Design review: a nanobody against a PadR family transcriptional regulator

The target is a PadR family transcriptional regulator from Halobacteria, and the sequence shown may be only one domain of it.

Target sequence: MATFTGFQRDQLMVIAGLDNPSGQALKEDLEKEYDSEINHGRLYPNLDTLVYSGFVEKGTIDRRTNSHQITEEGRSALTDHLEWEQQYF

Starting nanobody, numbered sequentially along the chain: QVQLQESGGGLVQAGGSLRLSCAASGSTFGINTMGWYRQAPGKQRELLASITSSGRIYYADSVKDRFTISRDNAKNTVYLQINSLKPEDTAVYYCNSIRILHGLRFEQYWGQGTQVTVSS

The effects below, structures and outcomes alike, are what a structure prediction model expects, not measurements, and real binding may differ.

The first candidate edits two residues of the binder's CDR3 loop, Leu101 to Arg and Leu104 to Phe. Leu101 rests on the target's Met1. Leu104 pairs backbone to backbone with the target's Phe4, and its side chain lies against Phe4, Arg9, Ala77 and His81. Note on Leu101 to Arg with Leu104 to Phe: predicted binding goes down, by a large margin, and the starting design remains the running best. Neither new side chain can be placed with confidence. One likely factor is that a charged arginine is a poor partner for the nonpolar Met1.

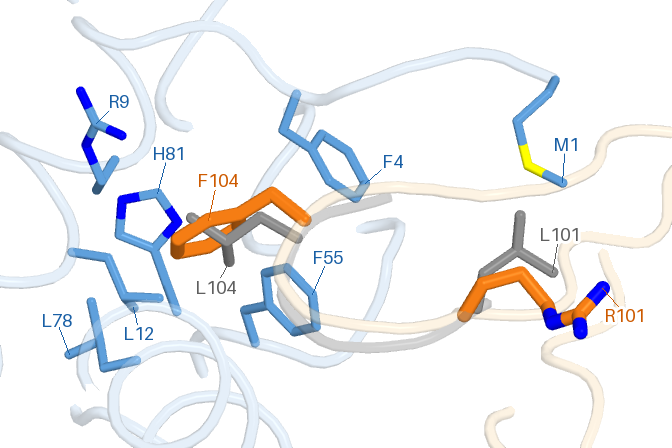
Close-up of Leu101 to Arg and Leu104 to Phe, with the old side chains in gray, the new ones in orange and target residues including Met1, Phe4, Arg9 and His81 in blue. In every panel, a dashed line is a polar contact in that particular model; the text goes by what most predictions agree on, which may be fewer bonds.

The next candidate pairs Ser50 to Arg in CDR2 with Leu101 to Ser in CDR3. Ser50 is a small residue set against the target's Tyr52, and Leu101 covers Met1. What is modeled here appears to impair binding to the target severely, so the pair is dropped. The model settles on no reliable position for either residue. Arginine may simply be too large for the space serine fills beside Tyr52.

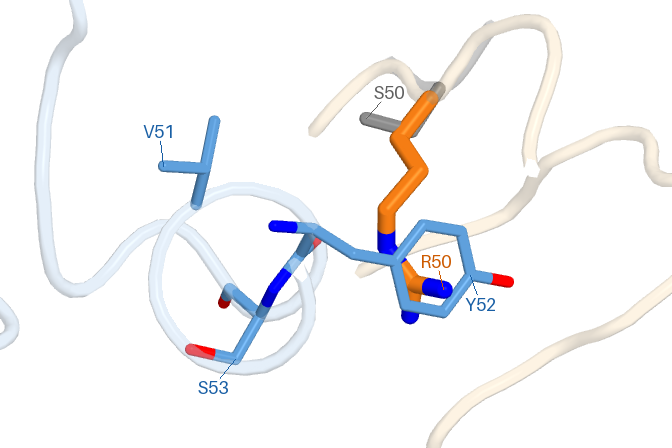
Close-up of Ser50 to Arg, laid onto the earlier design's pose, near target residues Val51, Tyr52 and Ser53.

Three CDR3 edits come together next: Asn96 to Val, His102 to Asn and Gly103 to Ser. Asn96 hydrogen-bonds to the target's Tyr52 through both its backbone and its side chain, His102 sits against Asp80, and Gly103 only brushes Ala77, Asp80 and His81. The triple variant binds the target far worse, probably, and the running best is unchanged. The new contacts are not resolved. Valine's side chain cannot hydrogen-bond as asparagine's does, which may contribute.

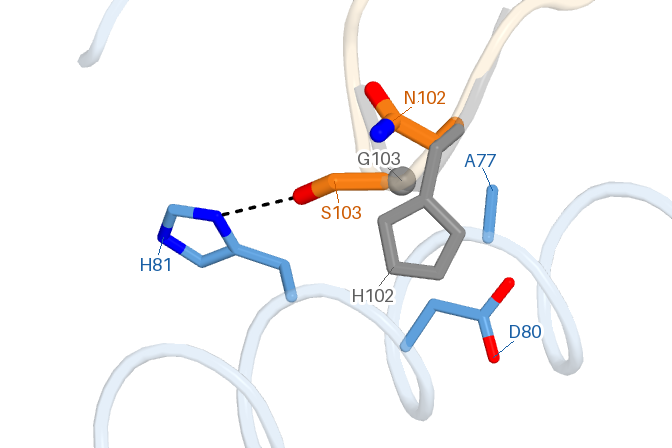
Close-up of His102 to Asn and Gly103 to Ser, near target residues Ala77, Asp80 and His81.

Another triple edit combines Thr52 to Gly in CDR2 with Ile100 to Leu and Leu101 to Gln in CDR3. The binder's Thr52 has only a faint contact with the target's Gly54, Ile100 fills in against Phe4 and Phe55, and Leu101 covers Met1. This triple vs. the running best (predicted binding): advantage to the running best, which is kept. The new arrangement is too uncertain to read. Polar glutamine is probably less at home than leucine beside Met1.

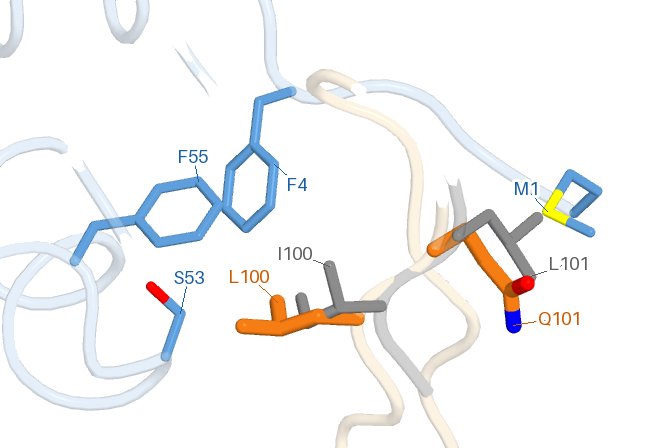
Close-up of Ile100 to Leu and Leu101 to Gln, near target residues Met1, Phe4, Ser53 and Phe55.

Next come Arg56 to Phe in CDR2 and Gly103 to Ser in CDR3. Arg56 forms salt bridges with the target's Glu57 and Glu73 and lies along Thr71; Gly103 makes only light contact. Note on this pair: binding is expected to go down sharply, and neither edit is carried forward. No dependable contacts replace the old ones. Phenylalanine has no charge to offer the two glutamates, a plausible part of the loss.

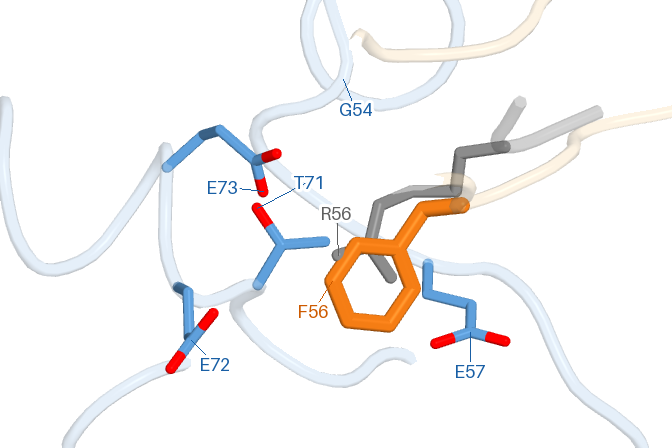
Close-up of Arg56 to Phe, near target residues Gly54, Glu57, Thr71, Glu72 and Glu73.

This candidate changes His102 to Asn and Phe106 to Gly, both in CDR3. His102 sits against the target's Asp80. Phe106 pairs through its backbone with Ala2, while its ring covers Ala2, Thr3 and Phe4. What is modeled appears to impair binding to the target heavily, and the running best stands. The interface cannot be placed reliably. Glycine has no side chain to replace the ring's nonpolar surface, which probably matters.

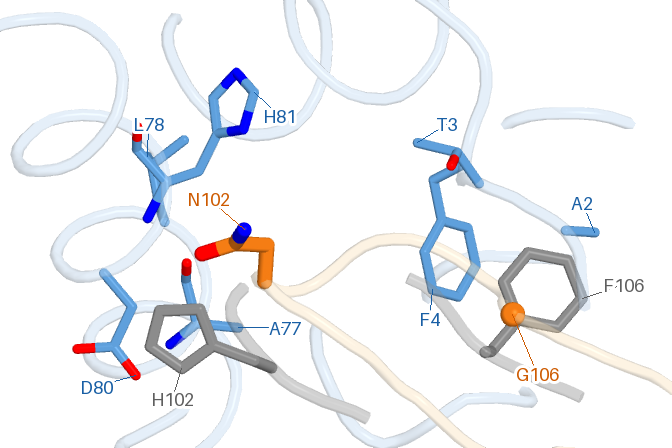
Close-up of His102 to Asn and Phe106 to Gly, laid onto the earlier design's pose, near target residues Ala2, Thr3, Phe4 and Asp80.

The edits now are Thr33 to Pro in CDR1 and His102 to Tyr in CDR3. Thr33 hydrogen-bonds through its side chain to the backbone of the target's Tyr52 and Ser53 and also touches Tyr52's side chain; His102 leans on Asp80. The double variant binds the target better, probably, and becomes the running best. Pro33 rests on Tyr52 and Ser53, and Tyr102 keeps the contact with Asp80. Elsewhere, the binder's Tyr58 gains a hydrogen bond to Asp48, while Asn32 loses its bond to Ser53 and Arg56 its salt bridge with Glu57. Compact, nonpolar proline may suit the face of Tyr52, but the two edits are not separated.

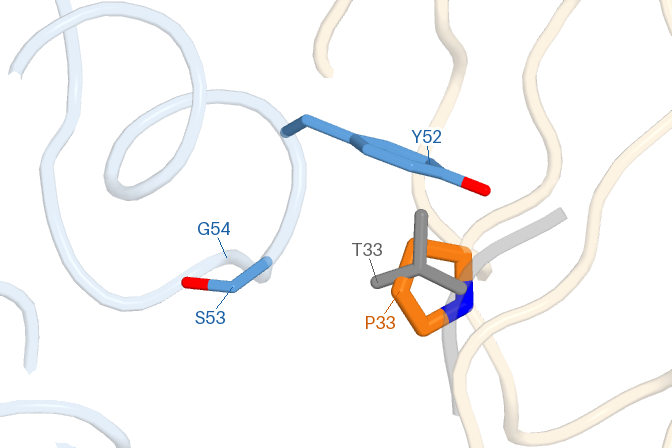
Close-up of Thr33 to Pro, near target residues Tyr52, Ser53 and Gly54.

On that new base, Ile100 becomes Met and Leu104 becomes Phe. Ile100 sits against the target's Phe4 and Phe55, and Leu104 against Phe4, Arg9, Ala77 and His81. This pair vs. the running best (predicted binding): advantage to the running best, so both edits are set aside. Met100 keeps its neighbors, and Phe104 keeps its backbone pairing and even adds Leu12, Phe55 and Leu78. The contacts do not explain the loss; the larger ring may be a tighter fit.

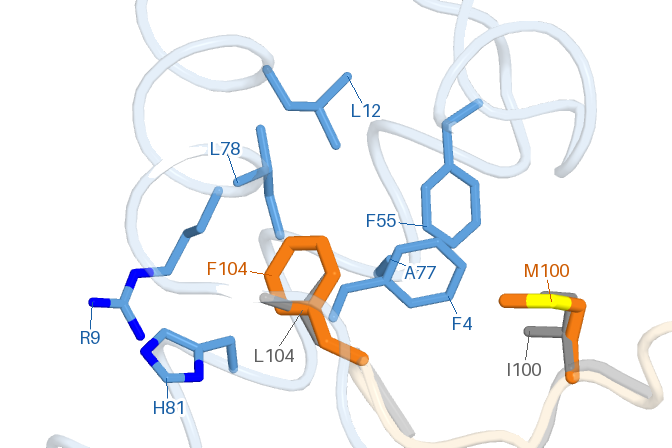
Close-up of Ile100 to Met and Leu104 to Phe, near target residues Phe4, Leu12, Phe55, Leu78 and His81.

Three edits follow: Gly35 to Tyr in CDR1, Ser50 to Tyr in CDR2 and Phe106 to Lys in CDR3. Gly35 hydrogen-bonds through its backbone to the target's Tyr52, Ser50 sits against the same tyrosine, and Phe106 covers Ala2, Thr3 and Phe4. Note on this triple: binding is predicted to go down by a wide margin, and the running best holds. The modeled contacts are not trustworthy. Two bulky tyrosines may crowd the space around Tyr52.

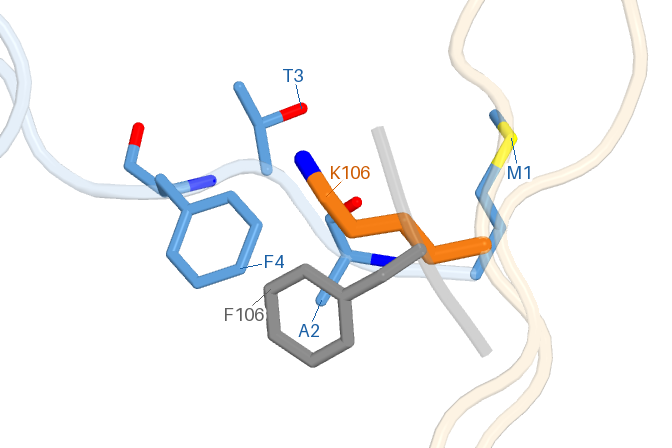
Close-up of Phe106 to Lys, laid onto the earlier design's pose, near target residues Met1, Ala2, Thr3 and Phe4.

Leu101 to Gly and Phe106 to Ala both trim CDR3. Leu101 covers the target's Met1, and Phe106 covers Ala2, Thr3 and Phe4. What is modeled appears to impair binding to the target badly, and neither edit is kept. Neither residue has a clear new position. Both edits remove nonpolar surface, a reasonable explanation for the drop.

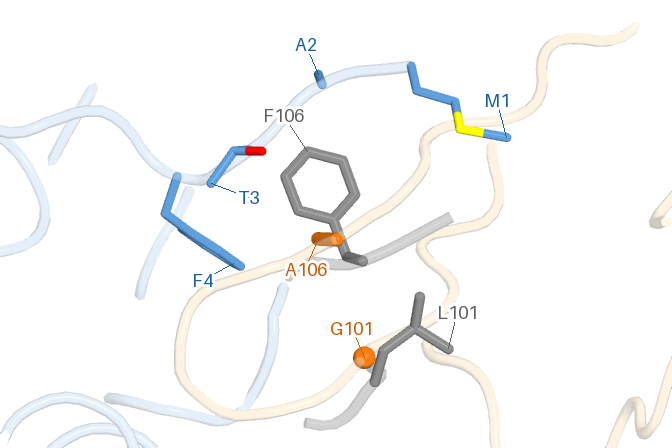
Close-up of Leu101 to Gly and Phe106 to Ala, near target residues Met1, Ala2, Thr3 and Phe4.

Next are Tyr102 to Phe and Arg105 to Leu in CDR3. Tyr102 lies against the target's Asp80, and Arg105 grazes Met1, Ala2 and Thr3. The double variant binds the target worse, probably, and the running best is retained. Phe102 still meets Asp80, Leu105 settles on Thr3, and Leu104 gains a backbone hydrogen bond to Thr3. The contacts alone do not account for the loss, though phenylalanine lacks the polar hydroxyl that tyrosine can offer near an acid.

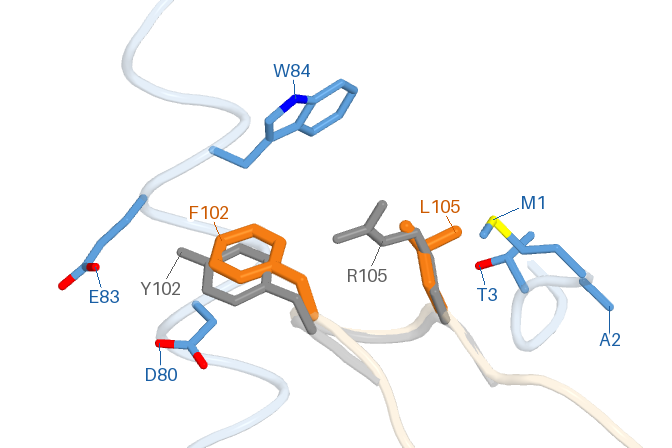
Close-up of Tyr102 to Phe and Arg105 to Leu, near target residues Met1, Thr3, Asp80 and Trp84.

This candidate makes Tyr58 to Arg, Tyr102 to Arg and Phe106 to Ser. Tyr58 hydrogen-bonds to the target's Asp48 and touches Val51, Tyr102 lies against Asp80, and Phe106 covers Ala2, Thr3 and Phe4. This triple vs. the running best (predicted binding): a large advantage to the running best, which stays. No new contact can be read with confidence. Arginine could in principle suit either aspartate, but small, polar serine is a weak substitute for the Phe106 ring.

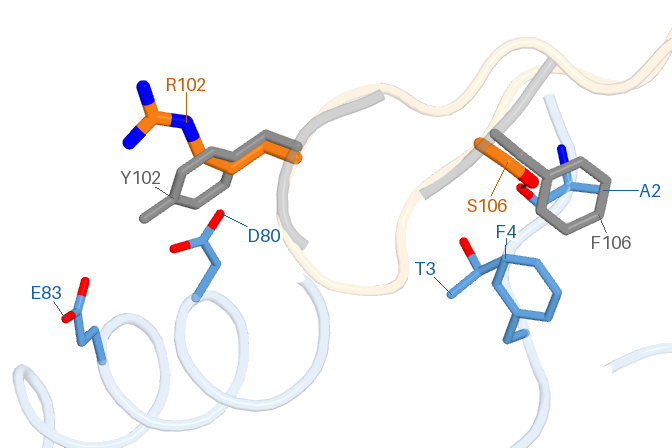
Close-up of Tyr102 to Arg and Phe106 to Ser, near target residues Ala2, Thr3, Phe4, Asp80 and Glu83.

Ile100 to Trp and Arg105 to Ser come next. Ile100 fills in against the target's Phe4 and Phe55, and Arg105 has only light contact with Met1, Ala2 and Thr3. Note on this pair: predicted binding goes down a great deal, and the edits are discarded. The contacts around both sites become unclear. Tryptophan is much larger than isoleucine and may not fit.

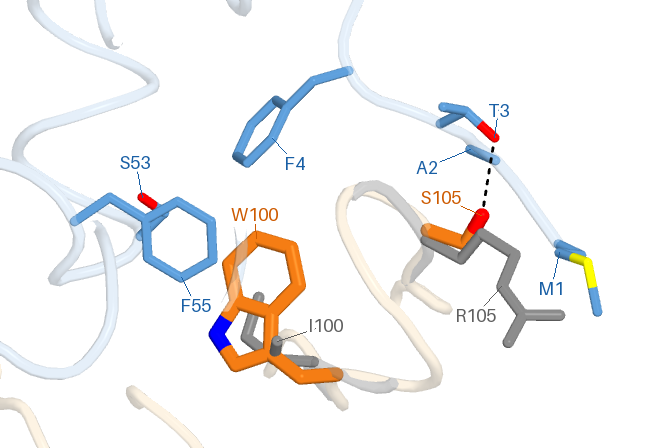
Close-up of Ile100 to Trp and Arg105 to Ser, near target residues Met1, Thr3, Phe4 and Phe55.

The edits here are Tyr58 to Asn in CDR2 and Gly103 to Arg in CDR3. Tyr58 hydrogen-bonds to the target's Asp48 and touches Val51; Gly103 grazes Phe55, Ala77, Asp80 and His81. What is modeled appears to enhance binding to the target greatly, and this is the new running best. Asn58 hydrogen-bonds to both Asp48 and Lys58 of the target, and Arg103 reaches Asp80, His81 and Trp84. The binder's Arg56 regains its salt bridge with Glu57, while Tyr102 loses touch with Asp80 and Pro33 with Ser53. Arginine's positive charge suits Asp80, though the gain belongs to the pair.

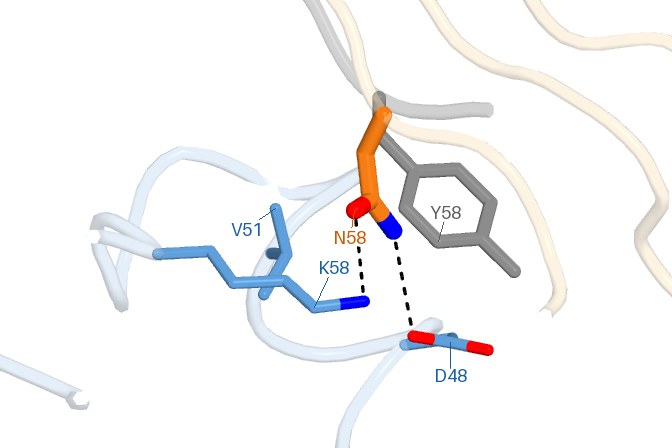
Close-up of Tyr58 to Asn, near target residues Asp48, Val51 and Lys58.

Two conservative edits follow, Arg56 to Lys and Leu101 to Val. Arg56 holds a salt bridge with the target's Glu57, and Leu101 covers Met1. The double variant binds the target about equally, probably, and the running best is left as it is. Lys56 keeps the salt bridge and Val101 still covers Met1. Charge at one site and nonpolar character at the other are both preserved, which fits the result.

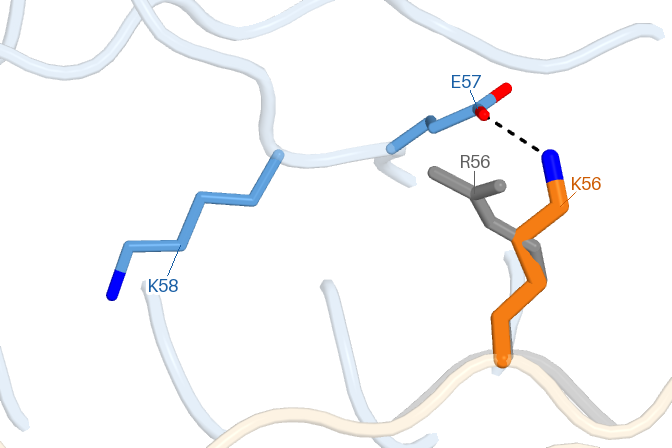
Close-up of Arg56 to Lys, near target residues Glu57 and Lys58.

Arg56 to Lys returns, now with Asn32 to Leu in CDR1 and Ser54 to Thr in CDR2. Arg56 bridges to the target's Glu57, while Asn32 and Ser54 have no steady contact with the target. This triple vs. the running best (predicted binding): advantage to the variant, which takes over. Lys56 keeps the salt bridge, and Leu32 and Thr54 still touch nothing consistently. The contacts do not show where the gain comes from.

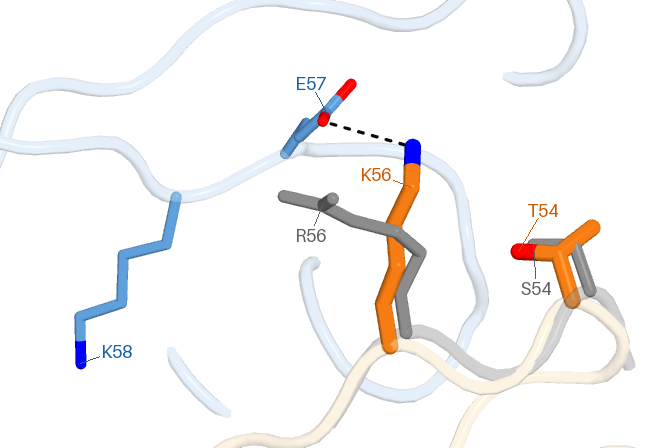
Close-up of Ser54 to Thr and Arg56 to Lys, near target residues Glu57 and Lys58.

Gly35 to Arg in CDR1 is paired with Phe106 to Leu in CDR3. Gly35 makes a backbone hydrogen bond to the target's Tyr52, and Phe106 covers Ala2, Thr3 and Phe4. Note on this pair: binding is expected to go down steeply, and the running best is unchanged. The model gives no firm placement. Arginine is far bulkier than glycine, and leucine is nonpolar but lacks the aromatic ring; either could contribute.

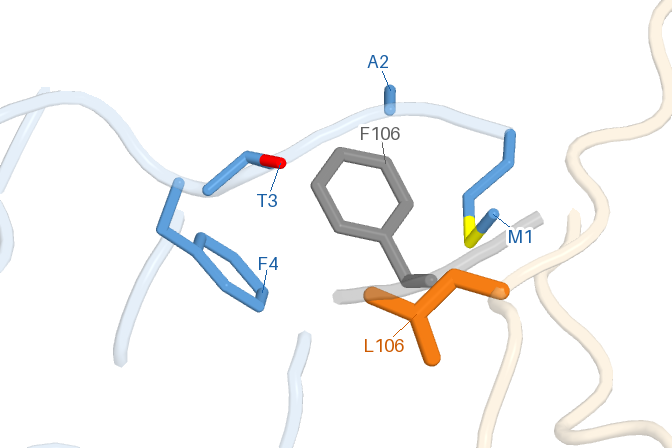
Close-up of Phe106 to Leu, laid onto the earlier design's pose, near target residues Met1, Ala2, Thr3 and Phe4.

Asn58 to Gln and Phe106 to Tyr are both modest changes. Asn58 hydrogen-bonds to the target's Asp48 and Lys58, and Phe106 covers Ala2, Thr3 and Phe4. What is modeled appears to impair binding to the target strongly, so neither edit is adopted. Gln58 bonds to the backbone of Asp48 and loses Lys58, while Tyr106 keeps all of phenylalanine's contacts. That small change does not explain so large a drop.

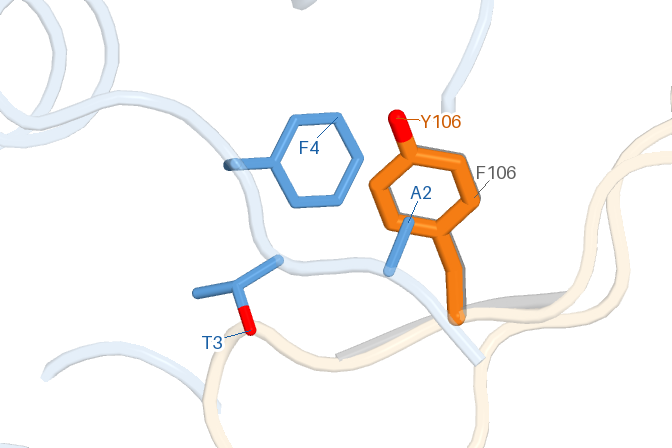
Close-up of Phe106 to Tyr, near target residues Ala2, Thr3 and Phe4.

Ser50 to Phe in CDR2 goes with Leu104 to Pro in CDR3. Ser50 sits against the target's Tyr52, and Leu104 pairs by backbone with Phe4 while touching Arg9, Ala77 and His81. The double variant binds the target far worse, probably, and is not carried forward. Neither new residue is placed reliably. Proline restricts the backbone and may disturb the pairing with Phe4.

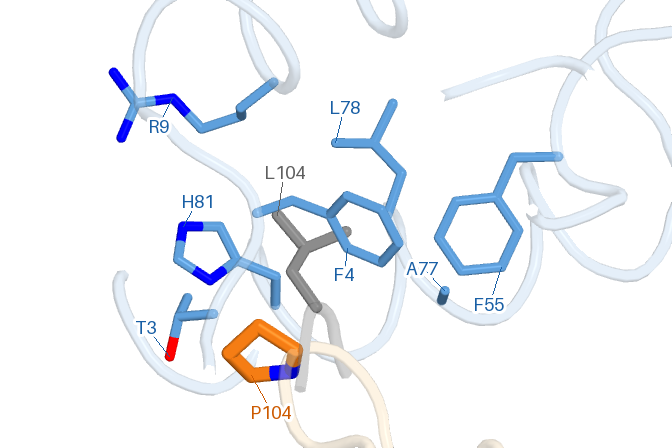
Close-up of Leu104 to Pro, laid onto the earlier design's pose, near target residues Thr3, Phe4, Arg9, Ala77 and His81.

The overall best is therefore the candidate with Leu32, Thr54 and Lys56, which also carries Pro33, Asn58, Tyr102 and Arg103 from earlier rounds. It is predicted to bind far better than the starting design.

Final design: QVQLQESGGGLVQAGGSLRLSCAASGSTFGILPMGWYRQAPGKQRELLASITSTGKINYADSVKDRFTISRDNAKNTVYLQINSLKPEDTAVYYCNSIRILYRLRFEQYWGQGTQVTVSS

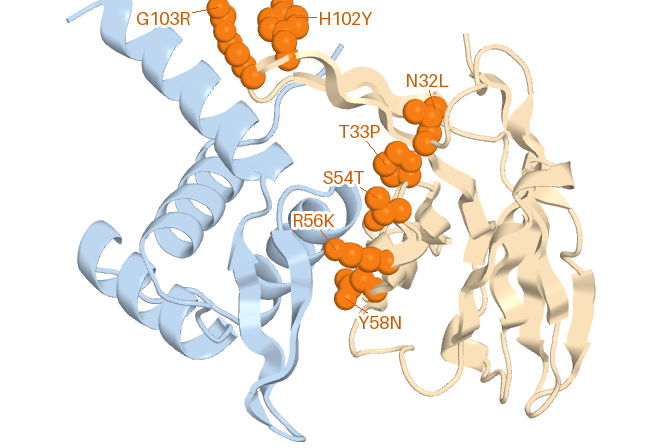
The whole final complex, with the target in pale blue, the binder in pale orange and the side chains that differ from the start as orange spheres.

What the predictions favor is a binder that surrounds the target's Tyr52 and lays a largely nonpolar CDR3 along its first few residues. Around Tyr52, keep Gly35 and Ser50 small, since every larger replacement tried there falls far behind, always alongside another edit. Keep Asn96 for its hydrogen bonds; Pro33 is compatible with this site.

In CDR3, Phe106 looks the most demanding: glycine, alanine, serine, lysine, leucine and even tyrosine all accompany large losses, though never alone. Position 101 wants a nonpolar side chain over Met1, with leucine and valine about equal. Leucine at 104 and isoleucine at 100 outlast every alternative, including ones that keep their contacts.

Toward the target's charged residues, position 56 wants a positive charge for Glu57, and lysine serves as well as arginine. Asn58 suits Asp48 and Lys58, and Arg103 suits the patch of Asp80, His81 and Trp84, though those two arrive together. Avoid bulk beside Tyr52, polar or charged residues over Met1, and any trimming of Phe106. Treat the benefit of Leu32 and Thr54 as unexplained.